# A nanobody against a Micromonospora L,D-transpeptidase domain protein

The target is an L,D-TPase catalytic domain-containing protein from Micromonospora.

Target sequence: MKPTKAAQLTSLPAGTAQVVIVTGEGWRTTHATLETYDRAGDHWRPALPPLPARIGADGFSDRHVEGVPTTPTGVYAIGPTVYGIAADPGVRHPYHRVAVGDWWNAEPDSPHYNSFQRSAEPLGGQSEALWREDPAYTHFAVITYNMPPTVPVPVAHAGSGIFLHQFSRTEGNPTAGCVSLSHEHLVAVLTWLDPEAAPHIVLSPAERLDRY

Starting nanobody, numbered sequentially along the chain: QVQLVESGGGLVQAGGSLRLSCAASGRTSSINTMGWFRQAPGKEREFVAAIMFSVDKAYYADSVKGRFTISRDNAKNTVYLQMNSLKPEDTAVYYCAALTSKRPSFFFETKYSYWGQGTQVTVSS

All structures and binding effects described here come from computation, not from experiment.

## CDR3 and CDR2 side chains near Q126 and D58

The first variant, K102→G in the nanobody's CDR3, is predicted to bind more weakly than the starting design. The lysine only grazes target G67 and Q126, yet with glycine the nanobody can no longer be placed reliably on the target. Such faint contacts hardly explain the result. Glycine may make the loop too flexible, or the lost positive charge may matter near the target's acidic residues. K102 stays.

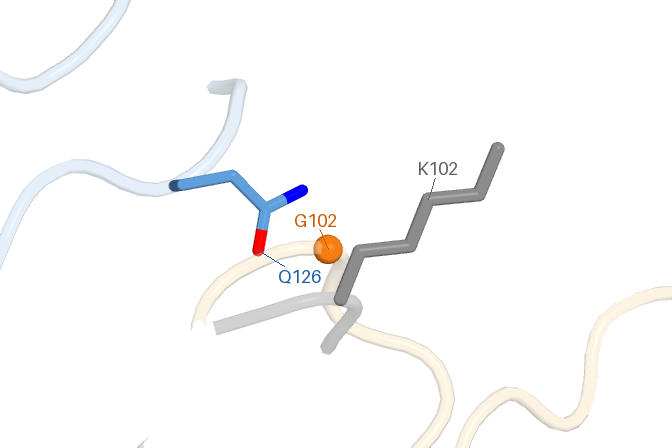
K102→G near target Q126, with the old side chain in gray, the new one in orange and target residues in blue. Here and below, any dashes link polar atoms that lie close in one sampled model; the text goes by what most predictions agree on, which may be fewer bonds.

With V55→R in CDR2, computed binding goes up sharply. The valine has no lasting contact with the target, whereas the arginine forms a salt bridge with target D58, which binder K57 and Y59 also engage. A long, positively charged side chain can evidently reach a carboxylate that a short hydrocarbon cannot use. This variant becomes the best design so far, and R55 is carried forward.

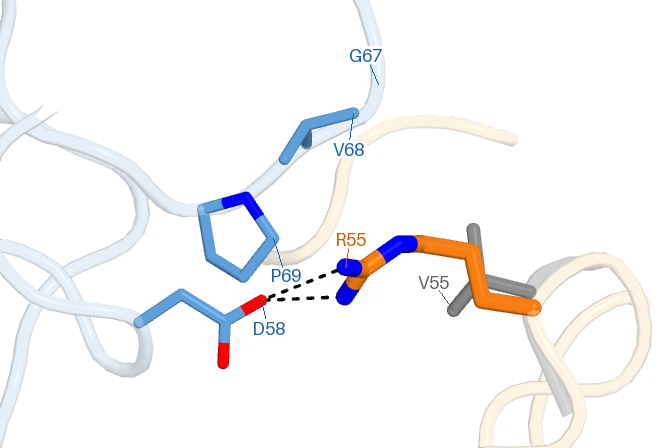
V55→R with target D58, G67, V68 and P69.

## The target loop from G67 to P69 and its surroundings

P104→A, in CDR3, is predicted to weaken binding relative to the best design so far. Alanine lies against target G67, V68 and P69 just as proline does, and binder F108 even gains a contact with target A136. The contacts therefore do not account for the loss. Proline's ring restricts the backbone, and it may hold CDR3 in a shape that suits this target loop.

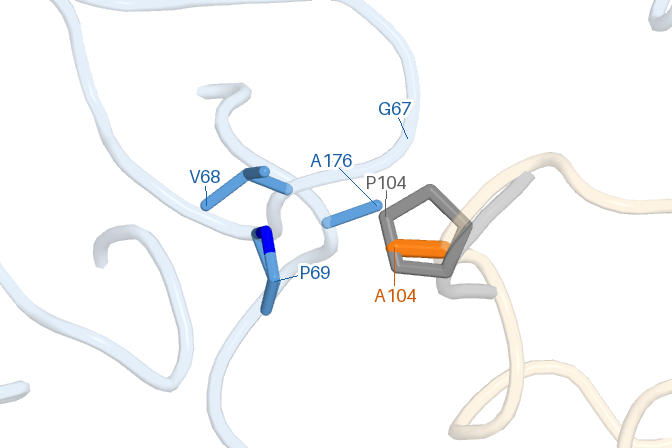
P104→A beside target G67, V68, P69 and A176.

Computed binding also falls with S105→L, one position further along CDR3. Serine and leucine both merely brush target A176, so the larger side chain finds no new surface to cover. Meanwhile binder R103 loses its salt bridge with target E66 and its hydrogen bond to S160, and binder P104 loses touch with target V68. The extra bulk seems to bring nothing in return, and serine is kept.

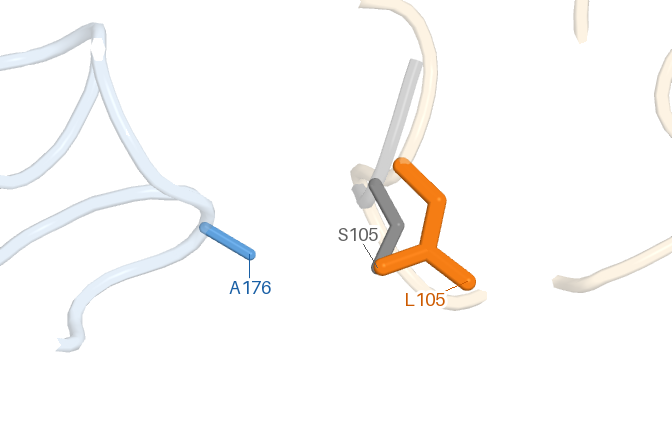
S105→L next to target A176.

The CDR2 variant Y59→N is predicted to bind much more weakly. Tyrosine does two jobs here, resting against target A57, D58 and P69 while hydrogen bonding to D58. With asparagine, no dependable model of the complex emerges. Asparagine can make hydrogen bonds too, but it probably lacks both the reach and the broad ring surface that this site calls for.

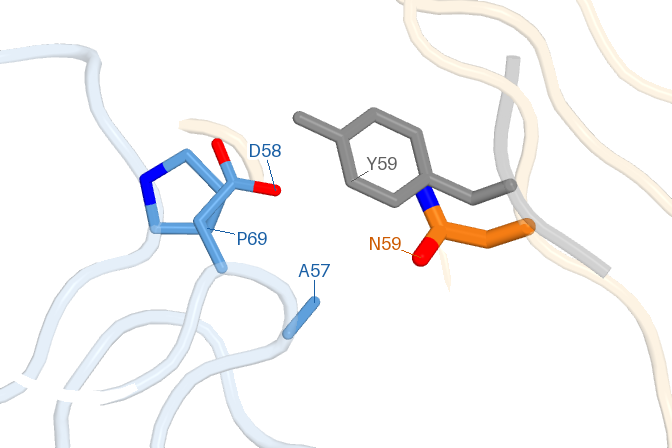
Y59→N with target A57, D58 and P69.

Back in CDR3, P104→V brings a large drop in computed binding. Proline fits against target G67, V68 and P69, while the valine variant's position on the target is uncertain. Valine is nonpolar and close to proline in size, so those properties alone appear insufficient. Like alanine, it lacks the ring that constrains the backbone, and its branching may also be awkward here. Proline remains.

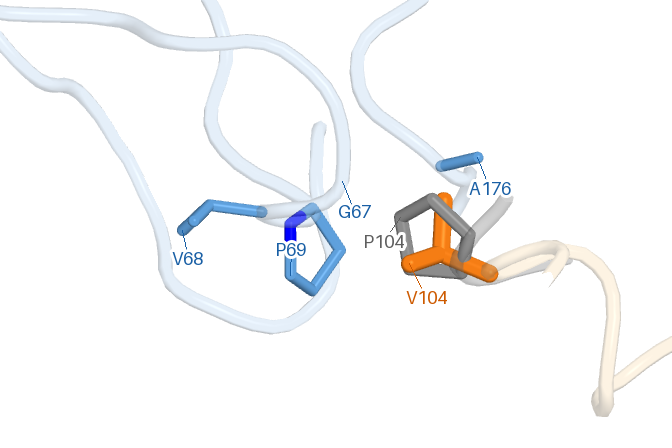
P104→V beside target G67, V68, P69 and A176.

## The surface around target P174

F107→L, in CDR3, is predicted to weaken binding greatly. The phenylalanine covers target A57, N173 and P174, and the leucine variant yields no trustworthy binding arrangement. Aromatic rings often stack well against proline, so a flat face over P174 may supply a fit that a smaller, branched side chain cannot.

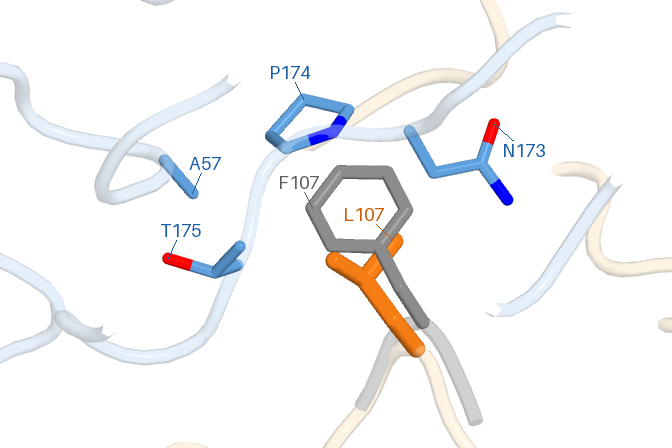
F107→L with target A57, N173, P174 and T175.

F107→W is likewise predicted to bind far more weakly. Tryptophan keeps the contacts with target A57, N173 and P174, extends to T175 and A176, and hydrogen bonds to the backbone of P174. Elsewhere, however, binder R103 loses target E66 and S160, binder P104 loses target V68, and binder K57 comes close to the like charge of target R28.

The larger ring may shift the nanobody enough to cost more than it gains locally. Taken together, the two substitutions suggest that both size and shape matter, and F107 is retained.

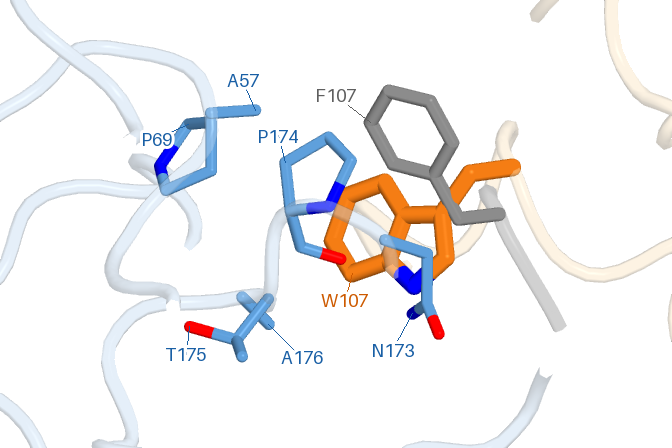
F107→W with target A57, P69, N173, P174, T175 and A176.

## The glutamates E66, E128 and E133 of the target

Computed binding goes down with R103→K in CDR3. Arginine forms salt bridges with target E66 and E128, hydrogen bonds to S160, and lies along Q126 and E128, with a backbone hydrogen bond to Q126. Lysine preserves the interactions with Q126 and E128 but gives up E66 and S160. The charge is the same, so the difference probably lies in arginine's broad guanidinium group, which can serve several partners at once.

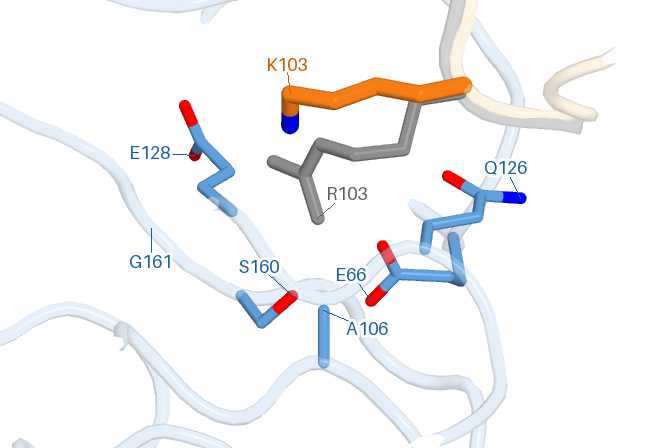
R103→K among target E66, A106, Q126, E128, S160 and G161.

K111→R, also in CDR3, is predicted to strengthen binding. Lysine already forms salt bridges with target E128 and E133 and rests against E133. Arginine keeps these and lies against E128 as well, while binder F108 gains contacts with target E133 and A136. The wider charged group seems to fill the space by the glutamates better. This variant, with R55 and R111, is now the best design so far.

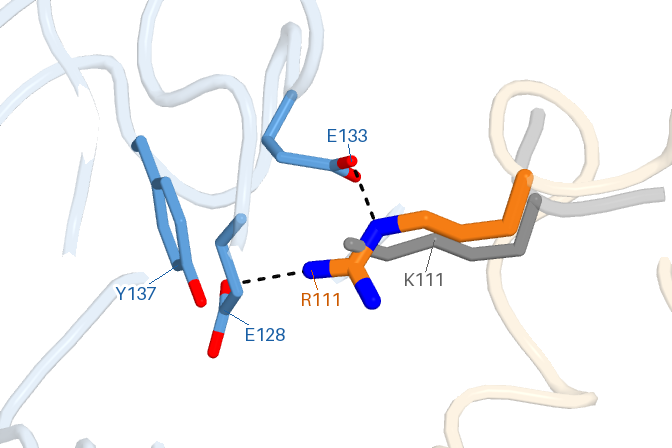
K111→R with target E128, E133 and Y137.

Against that design, R111→A is predicted to bind more weakly. The salt bridges and close fit with target E128 and E133 vanish, and alanine makes no persistent contact in their place. Binder R103 also loses its hydrogen bonds to target S160. This suggests that R111 both pairs with the glutamates and helps steady the rest of the loop.

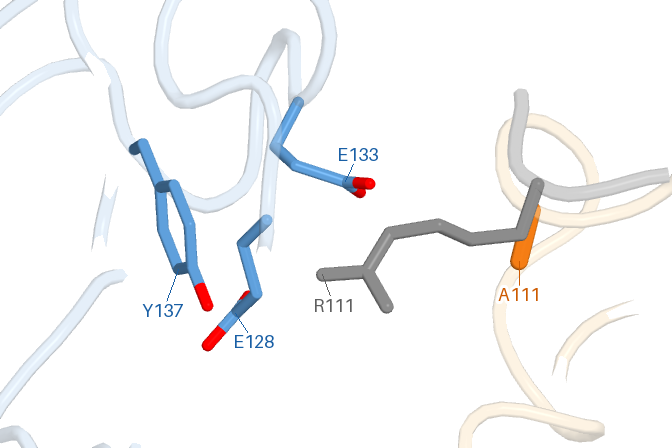
R111→A near target E128, E133 and Y137.

## The CDR3 loop and its CDR2 neighbor

Tried again with R111 present, P104→A lowers computed binding steeply. This time alanine touches only target P69, giving up the proline's contacts with G67 and V68. Binder R103 loses its hydrogen bond to the backbone of target S160, binder F108 leaves target E133, and binder K57 approaches the positive charge of target R28. These scattered changes fit the idea that proline organizes the loop. The same substitution can also cost more in one background than in another.

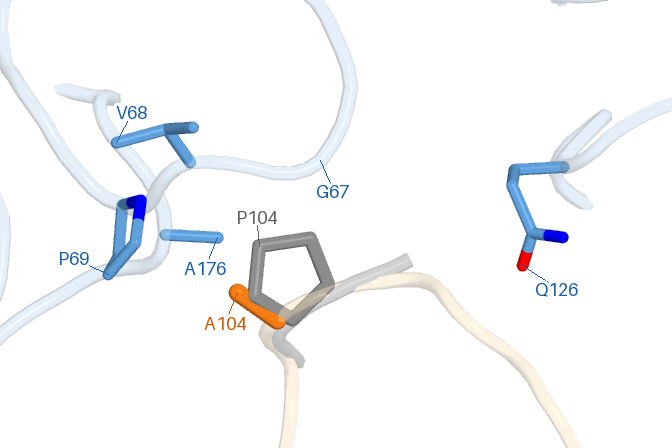
P104→A with target G67, V68, P69, Q126 and A176.

L99→S, near the start of CDR3, is predicted to weaken binding. Neither residue has a stable contact with the target, and the one change seen at the interface is a new backbone hydrogen bond from binder K102 to target Q126, which does not explain a loss. Leucine may support the loop from within the nanobody in a way that small, polar serine cannot. L99 is kept.

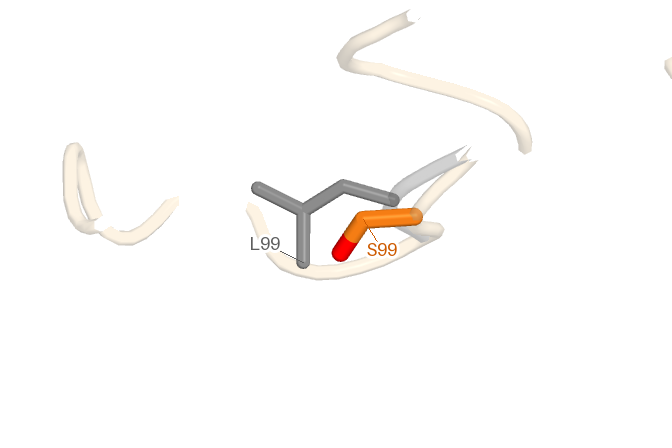
L99→S, with no target residue close enough to be drawn.

A repeat of S105→L, now alongside R111, is again predicted to bind more weakly. Leucine, like serine, only skims target A176. Binder P104 gains a contact with A176, and the salt bridge to target R169 passes from framework residue E44 of the binder to E46. These shifts offer no clear cause. What both backgrounds share is that leucine adds bulk without finding a contact of its own.

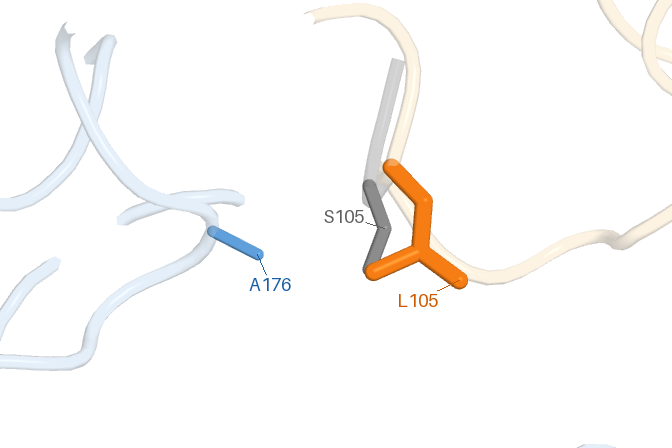
S105→L beside target A176.

With R111→Y, computed binding decreases. Tyrosine hydrogen bonds to target E128 and E133 and rests against E133, but being neutral it cannot replace arginine's salt bridges. As with alanine, binder R103 loses its hydrogen bonds to target S160. Across the residues tried here, positive charge appears to matter beyond size or hydrogen bonding alone, and R111 stays.

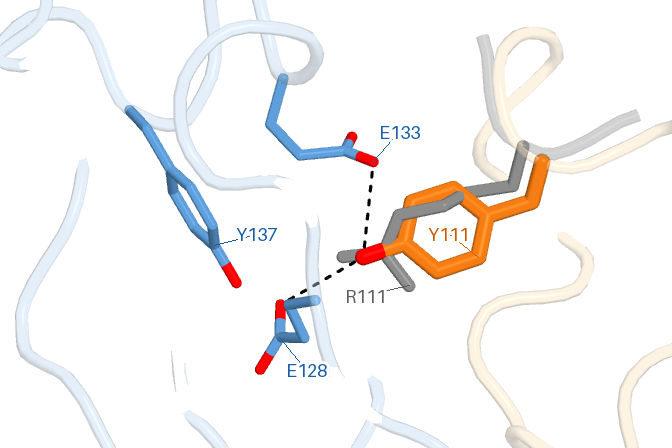
R111→Y with target E128, E133 and Y137.

The CDR3 variant F106→V is predicted to bind less tightly. Phenylalanine reaches target A57, while the shorter valine holds no contact. Binder F108 trades target E133 for H165 and T175, and framework residue D62 of the binder loses its hydrogen bond to target H31 and its salt bridge with R54. The ring may thus help set the angle at which the whole nanobody sits.

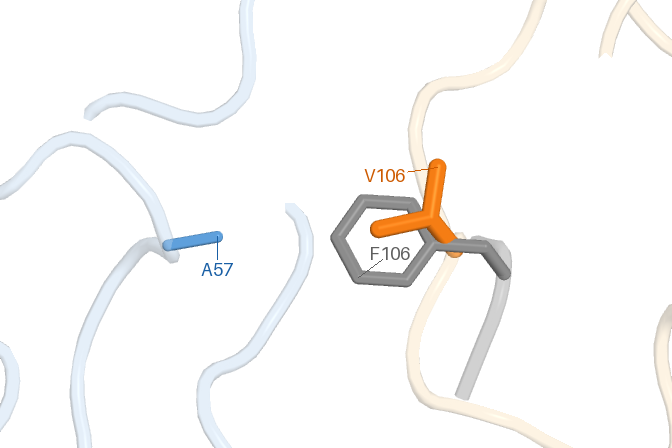
F106→V near target A57.

Y59→L, in CDR2, causes a large fall in computed binding. Tyrosine lies against target A57, D58 and P69 and hydrogen bonds to D58, whereas the leucine variant cannot be positioned with any certainty. Neither polar asparagine nor nonpolar leucine stands in for it, which suggests that the site needs the ring, the hydroxyl at its tip, or both. Y59 is retained.

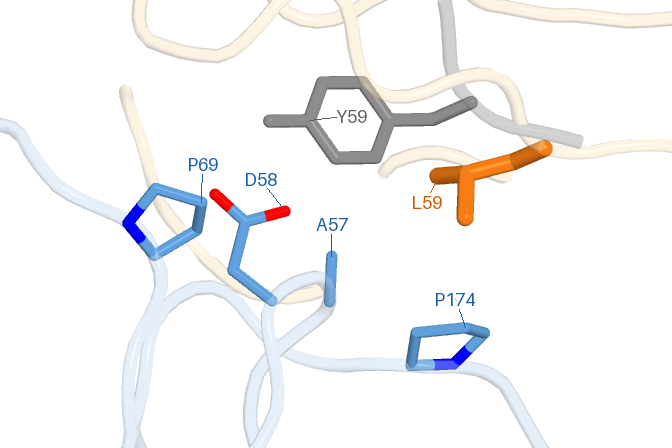
Y59→L with target A57, D58, P69 and P174.

## What this target asks of a binder

The best design overall carries V55→R + K111→R. It is predicted to bind much more tightly than the starting nanobody, and its interface is modelled with confidence.

Final sequence: QVQLVESGGGLVQAGGSLRLSCAASGRTSSINTMGWFRQAPGKEREFVAAIMFSRDKAYYADSVKGRFTISRDNAKNTVYLQMNSLKPEDTAVYYCAALTSKRPSFFFETRYSYWGQGTQVTVSS

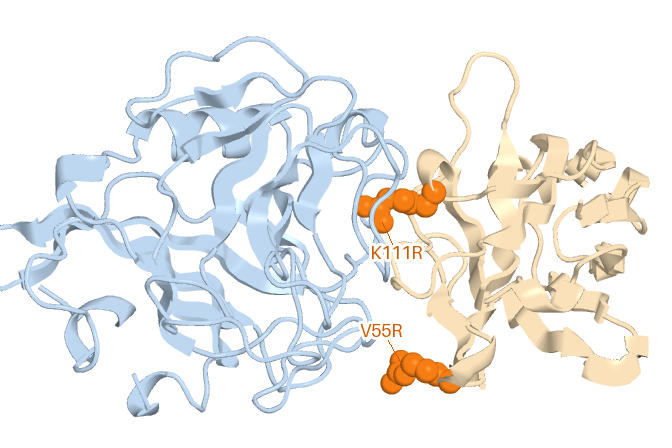
The whole final complex, with the target in pale blue, the nanobody in pale orange and the side chains that differ from the start as orange spheres.

The predictions favor long, positively charged side chains facing the target's acidic residues. Binder R55 joins K57 at target D58, R103 spans target E66 and E128, and R111 pairs with target E128 and E133. At both 103 and 111, arginine is preferred to lysine. In the final model, binder framework residues E44 and D62 also pair with target R169 and R54, respectively, though neither was varied.

Between these charges, the predictions favor particular rings: binder Y59 against target A57, D58 and P69, F106 against target A57, and F107 over target P174 to A176. Proline is preferred at binder position 104, against target G67 to P69. Binder K102, L99 and S105 are also better kept than replaced as tried, despite little or no direct contact.

The changes to avoid, by these predictions, are removing the charge at 102 or 111, replacing the proline, shrinking the aromatic residues, and adding bulk at 105 or 107. As tryptophan at 107 illustrates, a side chain can gain contacts of its own while computed binding for the whole design goes down.